Researcher: The target is 8-oxo-dGTP diphosphatase from Bacteroidota: MEKPIQVTCAIIIKNNLVLAAQRSESMHLPLSWEFPGGKLEESESEEECLKREILEELDIEVDIQEKLAHYNHQYSGKKPIELIPFVCHFASGKIFLKEHKRADWFTVEELKQLDWAAADIPVLDSFLELFQNQLS

The starting minibinder is: QRRANERRIEREEREYMAEQAGPIEREVARLVRGPMSPEEARKKVERKAQLMFLLLALALPPQ

Folding the sequences together gives this model.
Amino acid sequence: MEKPIQVTCAIIIKNNLVLAAQRSESMHLPLSWEFPGGKLEESESEEECLKREILEELDIEVDIQEKLAHYNHQYSGKKPIELIPFVCHFASGKIFLKEHKRADWFTVEELKQLDWAAADIPVLDSFLELFQNQLS
Amino acid sequence: QRRANERRIEREEREYMAEQAGPIEREVARLVRGPMSPEEARKKVERKAQLMFLLLALALPPQ
Repeated sequence: MEKPIQVTCAIIIKNNLVLAAQRSESMHLPLSWEFPGGKLEESESEEECLKREILEELDIEVDIQEKLAHYNHQYSGKKPIELIPFVCHFASGKIFLKEHKRADWFTVEELKQLDWAAADIPVLDSFLELFQNQLS
Repeated sequence: QRRANERRIEREEREYMAEQAGPIEREVARLVRGPMSPEEARKKVERKAQLMFLLLALALPPQ
């Protein structure tokens, strides 16, 4: 059984908005939306990986607030992945896209309408459940 | 419009965290009776309070 590739991802909150990033036309799942992040490397913690990837991809700094449940996914013809999501607060910087086509700040209602990569859907649902439970 | 909204939310965050100072100190005192260091306890409790504010802020309109 092949071990999954561990991938961190960040749900970044700034004020009353959440960041989402759109994959480029040249990527697998082109133009789909995701929570940004990247592959966990052997020599780093999950939190180190998350901060490194967000800085590399978007040129911003974040503070980690909460870790959410992990979700496994396997795209056809690809190695399985394990998403490791974190809720984060925007700390500093100005978004500069290195590989994504777009990144933008969305309300919770707008997030629900994006064309999400399949692997990210359970992560989005987990976050929406957390958000809804706080409103109750 | 966006800058005014951001300043409002930042002010509300400071006010919220100030209101949480008493509850935060009480929970930190409770946690440090166990094995957790005072620094770890404070970080954990403050992180939770910040998370609560962030979730409440998401219910606000963007402008």

Modeller: All structures and outcomes here are predicted rather than measured, and real binding may differ.

Researcher: Do the binder changes M52→V and L55→V favour binding or disfavour it?

Modeller: They are predicted to disfavour it. Both put a shorter, branched side chain in helix 2. Neither this variant nor its parent, the best design so far, docks reliably, so contacts cannot explain the drop.

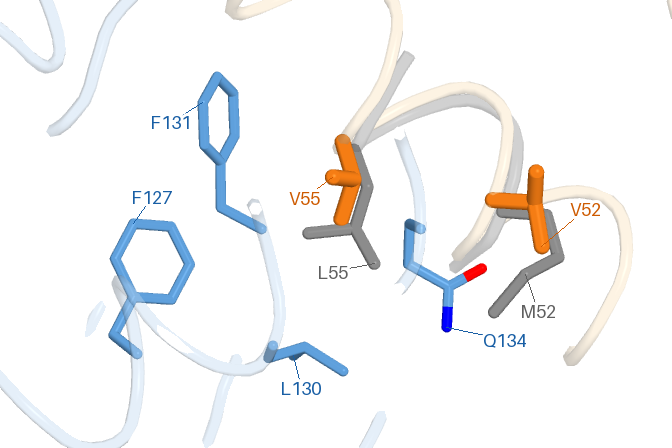
M52→V and L55→V near target F127, L130, F131 and Q134, with old side chains gray, new ones orange and target residues blue. The close-ups each come from a single predicted structure, whose polar contacts are dashed; the text follows the consensus of the predictions, so the two can differ.

Researcher: If the E13→Q variant were built, would it beat the parent?

Modeller: Probably not; it is expected to fall short. The change removes a negative charge from helix 1, but the binder's placement stays uncertain, leaving the cause unclear.

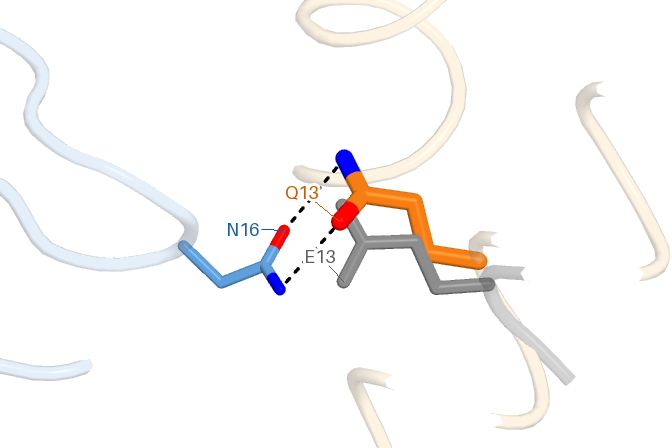
E13→Q near target N16, with the parent overlaid on the variant's pose.

Researcher: With L51→M and L60→F, would the complex be more or less stable?

Modeller: Less stable, by prediction. Helix 2 gains a flexible methionine and the following loop an aromatic ring, with still no dependable interface to interpret.

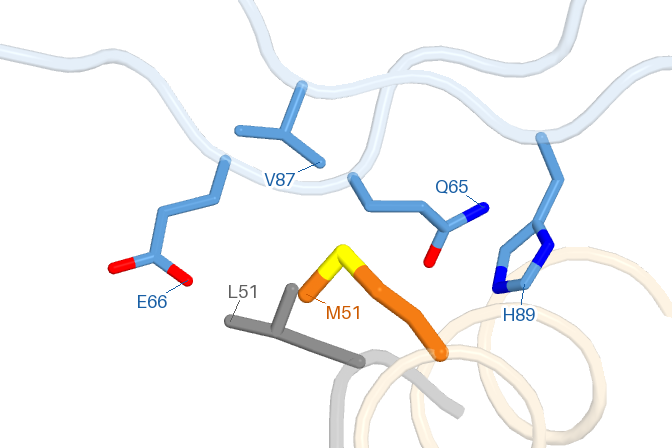
L51→M near target Q65, E66, V87 and H89.

Researcher: Is binding preserved, improved or reduced following Q50→V?

Modeller: Greatly improved in the prediction, and this becomes the parent. The binder now takes a well-defined position, with V50 in helix 2 resting against target Q65. A compact nonpolar side chain probably fits against the hydrocarbon part of Q65 better than a polar glutamine does.

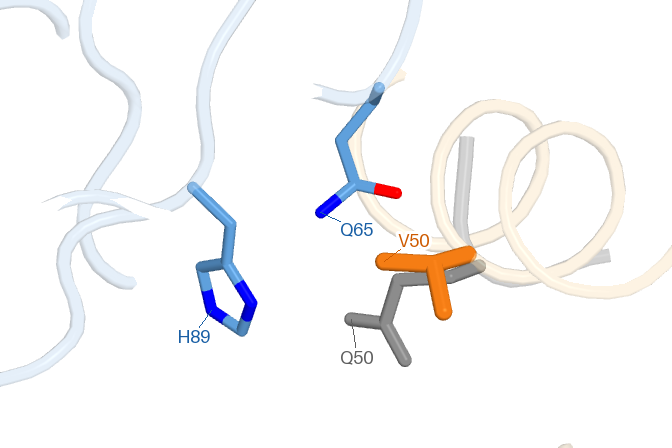
Q50→V beside target Q65 and H89.

Researcher: Do V50→L and M52→K help binding or hinder it?

Modeller: Neither, the predictions suggest, so the parent stays. These helix 2 positions still meet target Q65 and Q134, respectively. Binder L54 gains contact with Q65, while binder R47 loses its salt bridge to target E47 and its packing against target I64. The gains and losses may cancel.

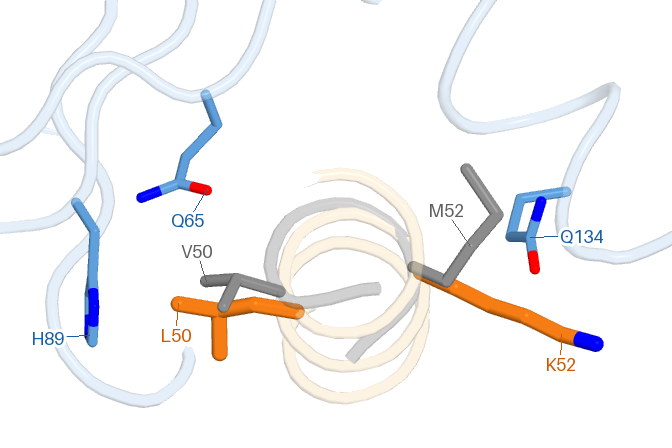
V50→L and M52→K with target Q65, H89 and Q134.

Researcher: Would a variant with I9→H and P61→T outbind the parent?

Modeller: Probably not; its predicted binding is weaker. In helix 1, I9 lies against target N15 and N16, whereas histidine keeps only N15. In the loop, threonine hydrogen-bonds to N16, which proline only grazes, but binder L51 loses target Q65. The new bond apparently cannot offset the lost packing.

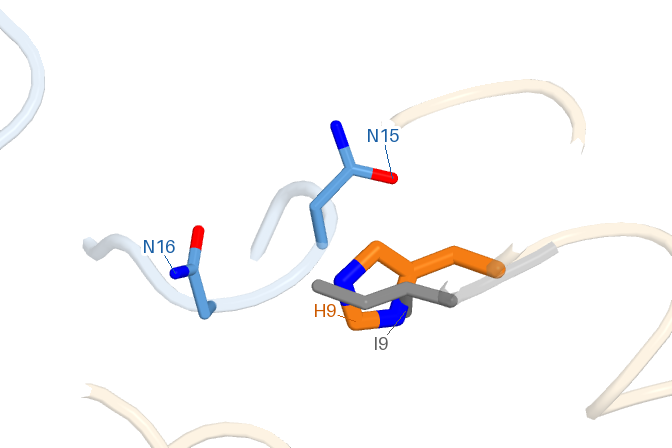
I9→H beside target N15 and N16.

Researcher: If V50→I and L54→K went in, would the complex gain or lose stability?

Modeller: It is expected to lose a great deal. In the parent, V50 meets target Q65, and L54, also in helix 2, covers target I13 and H89. The variant has no reliable placement. Putting a charge against nonpolar I13 is a plausible cause, though the isoleucine may contribute.

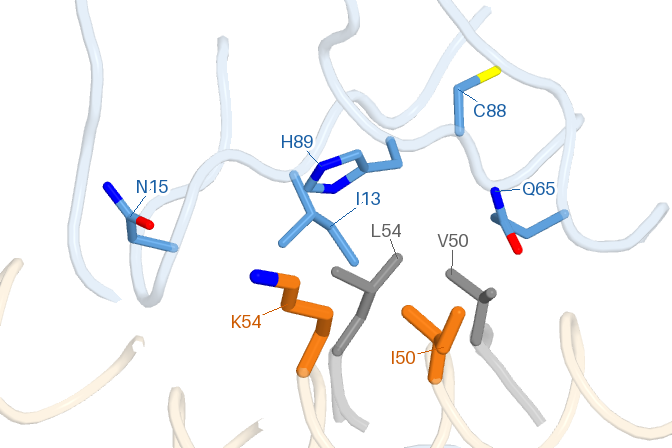
V50→I and L54→K among target I13, N15, Q65, C88 and H89.

Researcher: After E6→T and L51→V, is binding maintained, stronger or weaker?

Modeller: Weaker, as modelled. T6 in helix 1 keeps contact with target N15 and adds a hydrogen bond. However, L51 spans target Q65, E66 and V87, while valine reaches only Q65, and binder R47 stops packing against target I64. Valine may be too short for this strand surface.

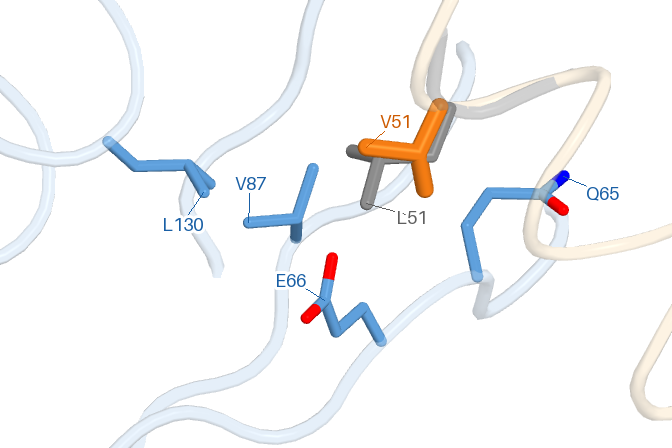
L51→V with target Q65, E66, V87 and L130.

Researcher: Do P35→G and M52→A favour binding or disfavour it?

Modeller: They favour it in the prediction, and both carry forward. Loop position 35 makes no lasting target contact with either residue, and alanine only brushes target Q134, where methionine packs against it. The contacts do not explain the gain; a more flexible loop or alanine's preference for helices might.

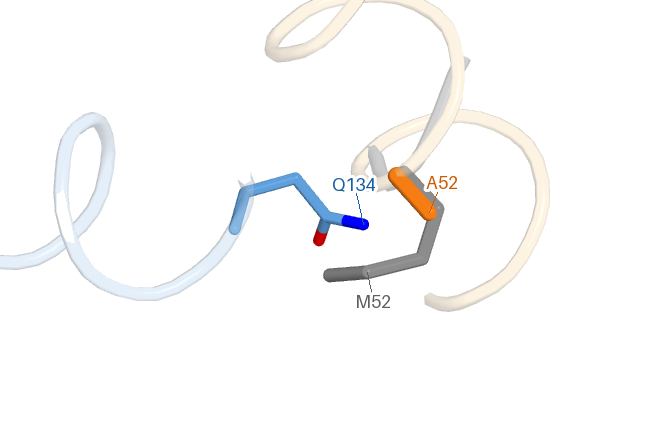
M52→A beside target Q134.

Researcher: Assuming a variant with A52→M and L54→S were made, would it beat the parent?

Modeller: Probably not; it is predicted to fall far short. Methionine regains its packing with target Q134. Serine still touches target I13 and hydrogen-bonds to H89, but offers much less nonpolar surface than leucine. Since the previous parent docks well with M52, serine is the likelier cause.

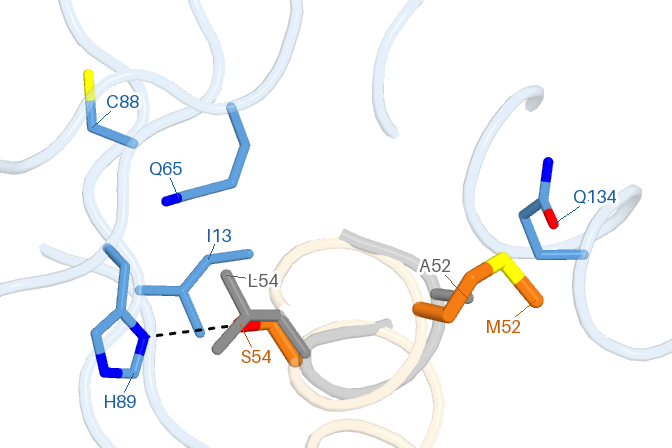
A52→M and L54→S with target I13, Q65, C88, H89 and Q134.

Researcher: Would R47→M and L55→F make the complex more or less stable?

Modeller: Far less stable, as computed, with no dependable docking. In the parent's helix 2, R47 forms a salt bridge with target E47 and a hydrogen bond to the I64 backbone, and methionine can replace neither. L55 nestles against target F127, L130, F131 and Q134, where a ring may be too bulky. Either change could be responsible.

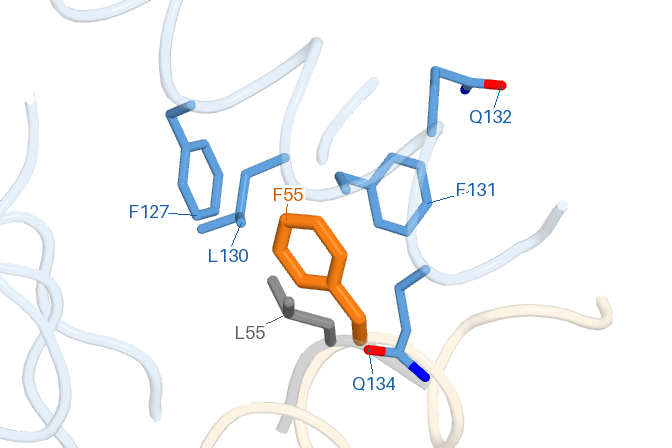
L55→F, overlaid on the parent's pose, near target F127, L130, F131 and Q134.

Researcher: Is binding preserved, improved or reduced with L58→Y and P61→T?

Modeller: Sharply reduced in the prediction, and the binder's position becomes uncertain. L58 in helix 2 fills a largely nonpolar pocket of target I13, N16, L17, V18, V108, F127 and F131, while the P61 backbone hydrogen-bonds to N16. Tyrosine's size and hydroxyl probably suit that pocket poorly, although both variants carrying T61 fare worse than their parents.

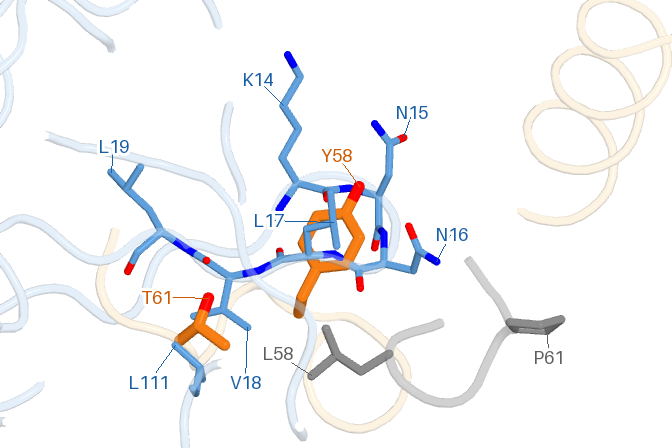
L58→Y and P61→T, overlaid on the parent's pose, near target N15, N16, L17 and V18.

Researcher: Do A52→N and L58→F work for binding or against it?

Modeller: Strongly against it, by prediction. Position 52 still only skims target Q134. Phenylalanine stays in the pocket but loses target L17. Binder L56 and A59 lose target Q134 and F131, respectively, and the L60 backbone loses its hydrogen bond to target N16. The larger ring may prop up this end of the helix, though asparagine could also weaken the helix.

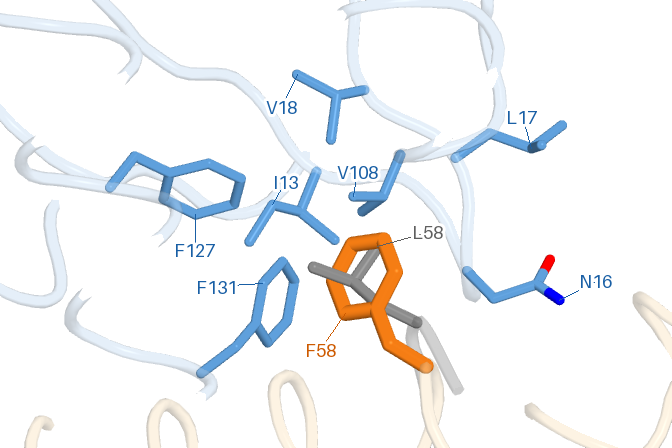
L58→F among target I13, N16, L17, V18, V108, F127 and F131.

Researcher: Would a variant carrying I9→E and A57→L bind better than the parent?

Modeller: Probably not; it is expected to bind less well. Glutamate hydrogen-bonds to the backbone of target N15 but gives up isoleucine's contact with N16. L57 in helix 2 leans on N15, which alanine hardly reaches. Meanwhile binder E6, L56 and L60 lose contacts, suggesting that the new interactions unsettle their surroundings.

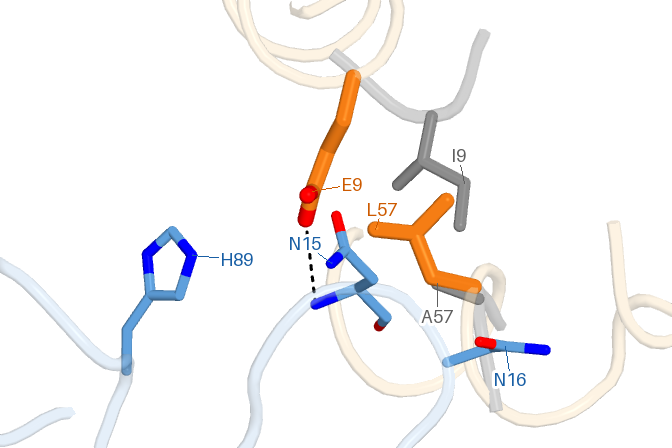
I9→E and A57→L near target N15, N16 and H89.

Researcher: If Q1→S and E13→H went into the binder, would the complex be more or less stable?

Modeller: More stable, as modelled, and both join the parent. Position 1, at the binder's tip, has no persistent target contact, and position 13 only grazes target H89 before and after. The contacts offer no explanation. Charge removal alone is doubtful too, since E13→Q fares worse in the starting design.

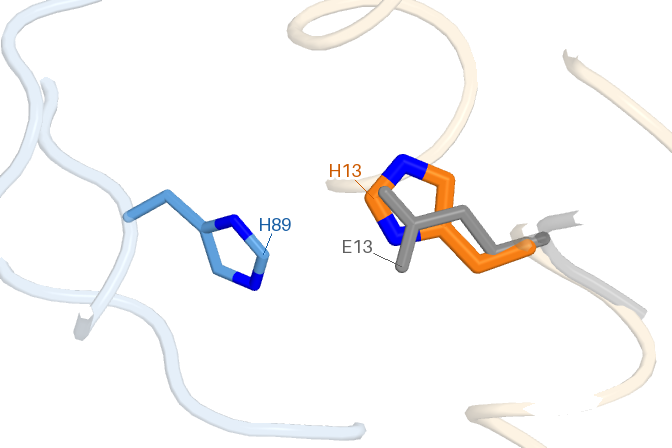
E13→H beside target H89.

Researcher: Does binding hold, rise or fall following R2→N and A57→D?

Modeller: Predicted binding falls steeply. Position 2 in helix 1 has no regular target partner either way. Aspartate replaces alanine's light touch with a hydrogen bond to the backbone of target N16, but binder E6 loses target N15 and binder I9 loses N16. A charged group here may be costly to bury and may displace helix 1.

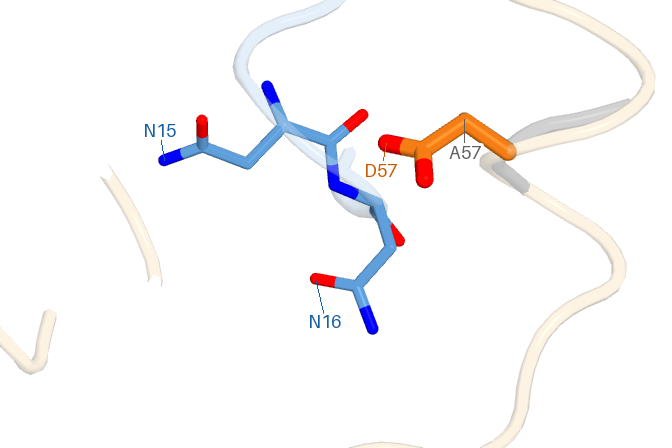
A57→D beside target N15 and N16.

Researcher: Do R2→M and R47→E favour binding or disfavour it?

Modeller: They are predicted to disfavour it heavily, leaving no trustworthy docked position. R2 has no consistent contact to lose, whereas R47 pairs with target E47, bonds to the I64 backbone and lies along I64 and Q65. Reversing its charge probably turns attraction into repulsion, though a role for position 2 cannot be excluded.

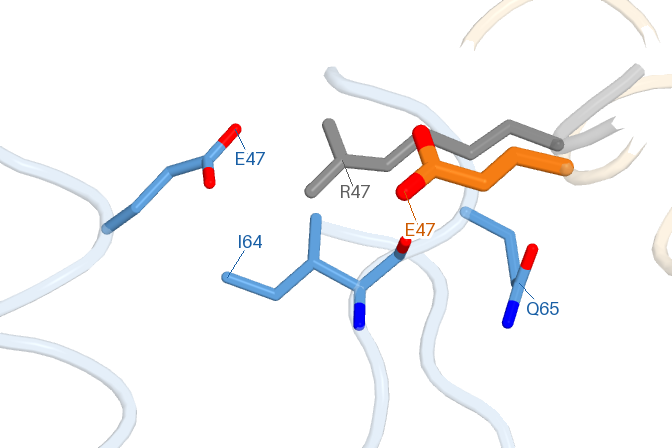
R47→E, overlaid on the parent's pose, near target E47, I64 and Q65.

Researcher: Which design comes out best overall?

Modeller: The one carrying Q1→S, E13→H, P35→G, Q50→V and M52→A. It has a confidently modelled interface and is predicted to bind far better than the start: SRRANERRIEREHREYMAEQAGPIEREVARLVRGGMSPEEARKKVERKAVLAFLLLALALPPQ

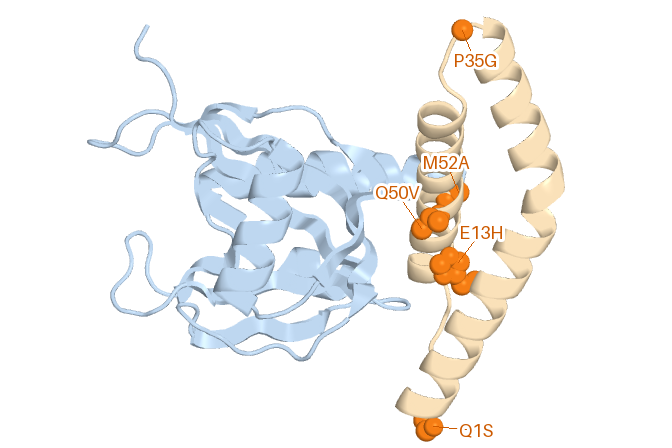
The final complex, with the target pale blue, the binder pale orange and side chains that differ from the start as orange spheres.

Researcher: What does this target want from a binder?

Modeller: The predictions favour a leucine-rich face on helix 2. L51 covers target Q65, E66 and V87; L54 covers I13 and H89; L55 meets the target helix around F127 and F131; and L58 fills the pocket beside V18 and V108. Binder L56 and A59 extend the contact along that target helix.

They also favour arginine at binder position 47, facing target E47, and valine at 50, the only gain traced to a single change, although leucine there seems tolerated. Alanine appears to suit 52 and 57, while E6 and I9 in helix 1 rest on the target loop containing N15 and N16.

Most changes come in pairs, so individual blame is an inference. Still, the predictions argue against aromatic rings at 55 and 58, polar or charged residues at 54, a shorter side chain at 51, larger ones at 57, and losing R47. Variants that gain a hydrogen bond to the target loop while giving up packing consistently fare worse.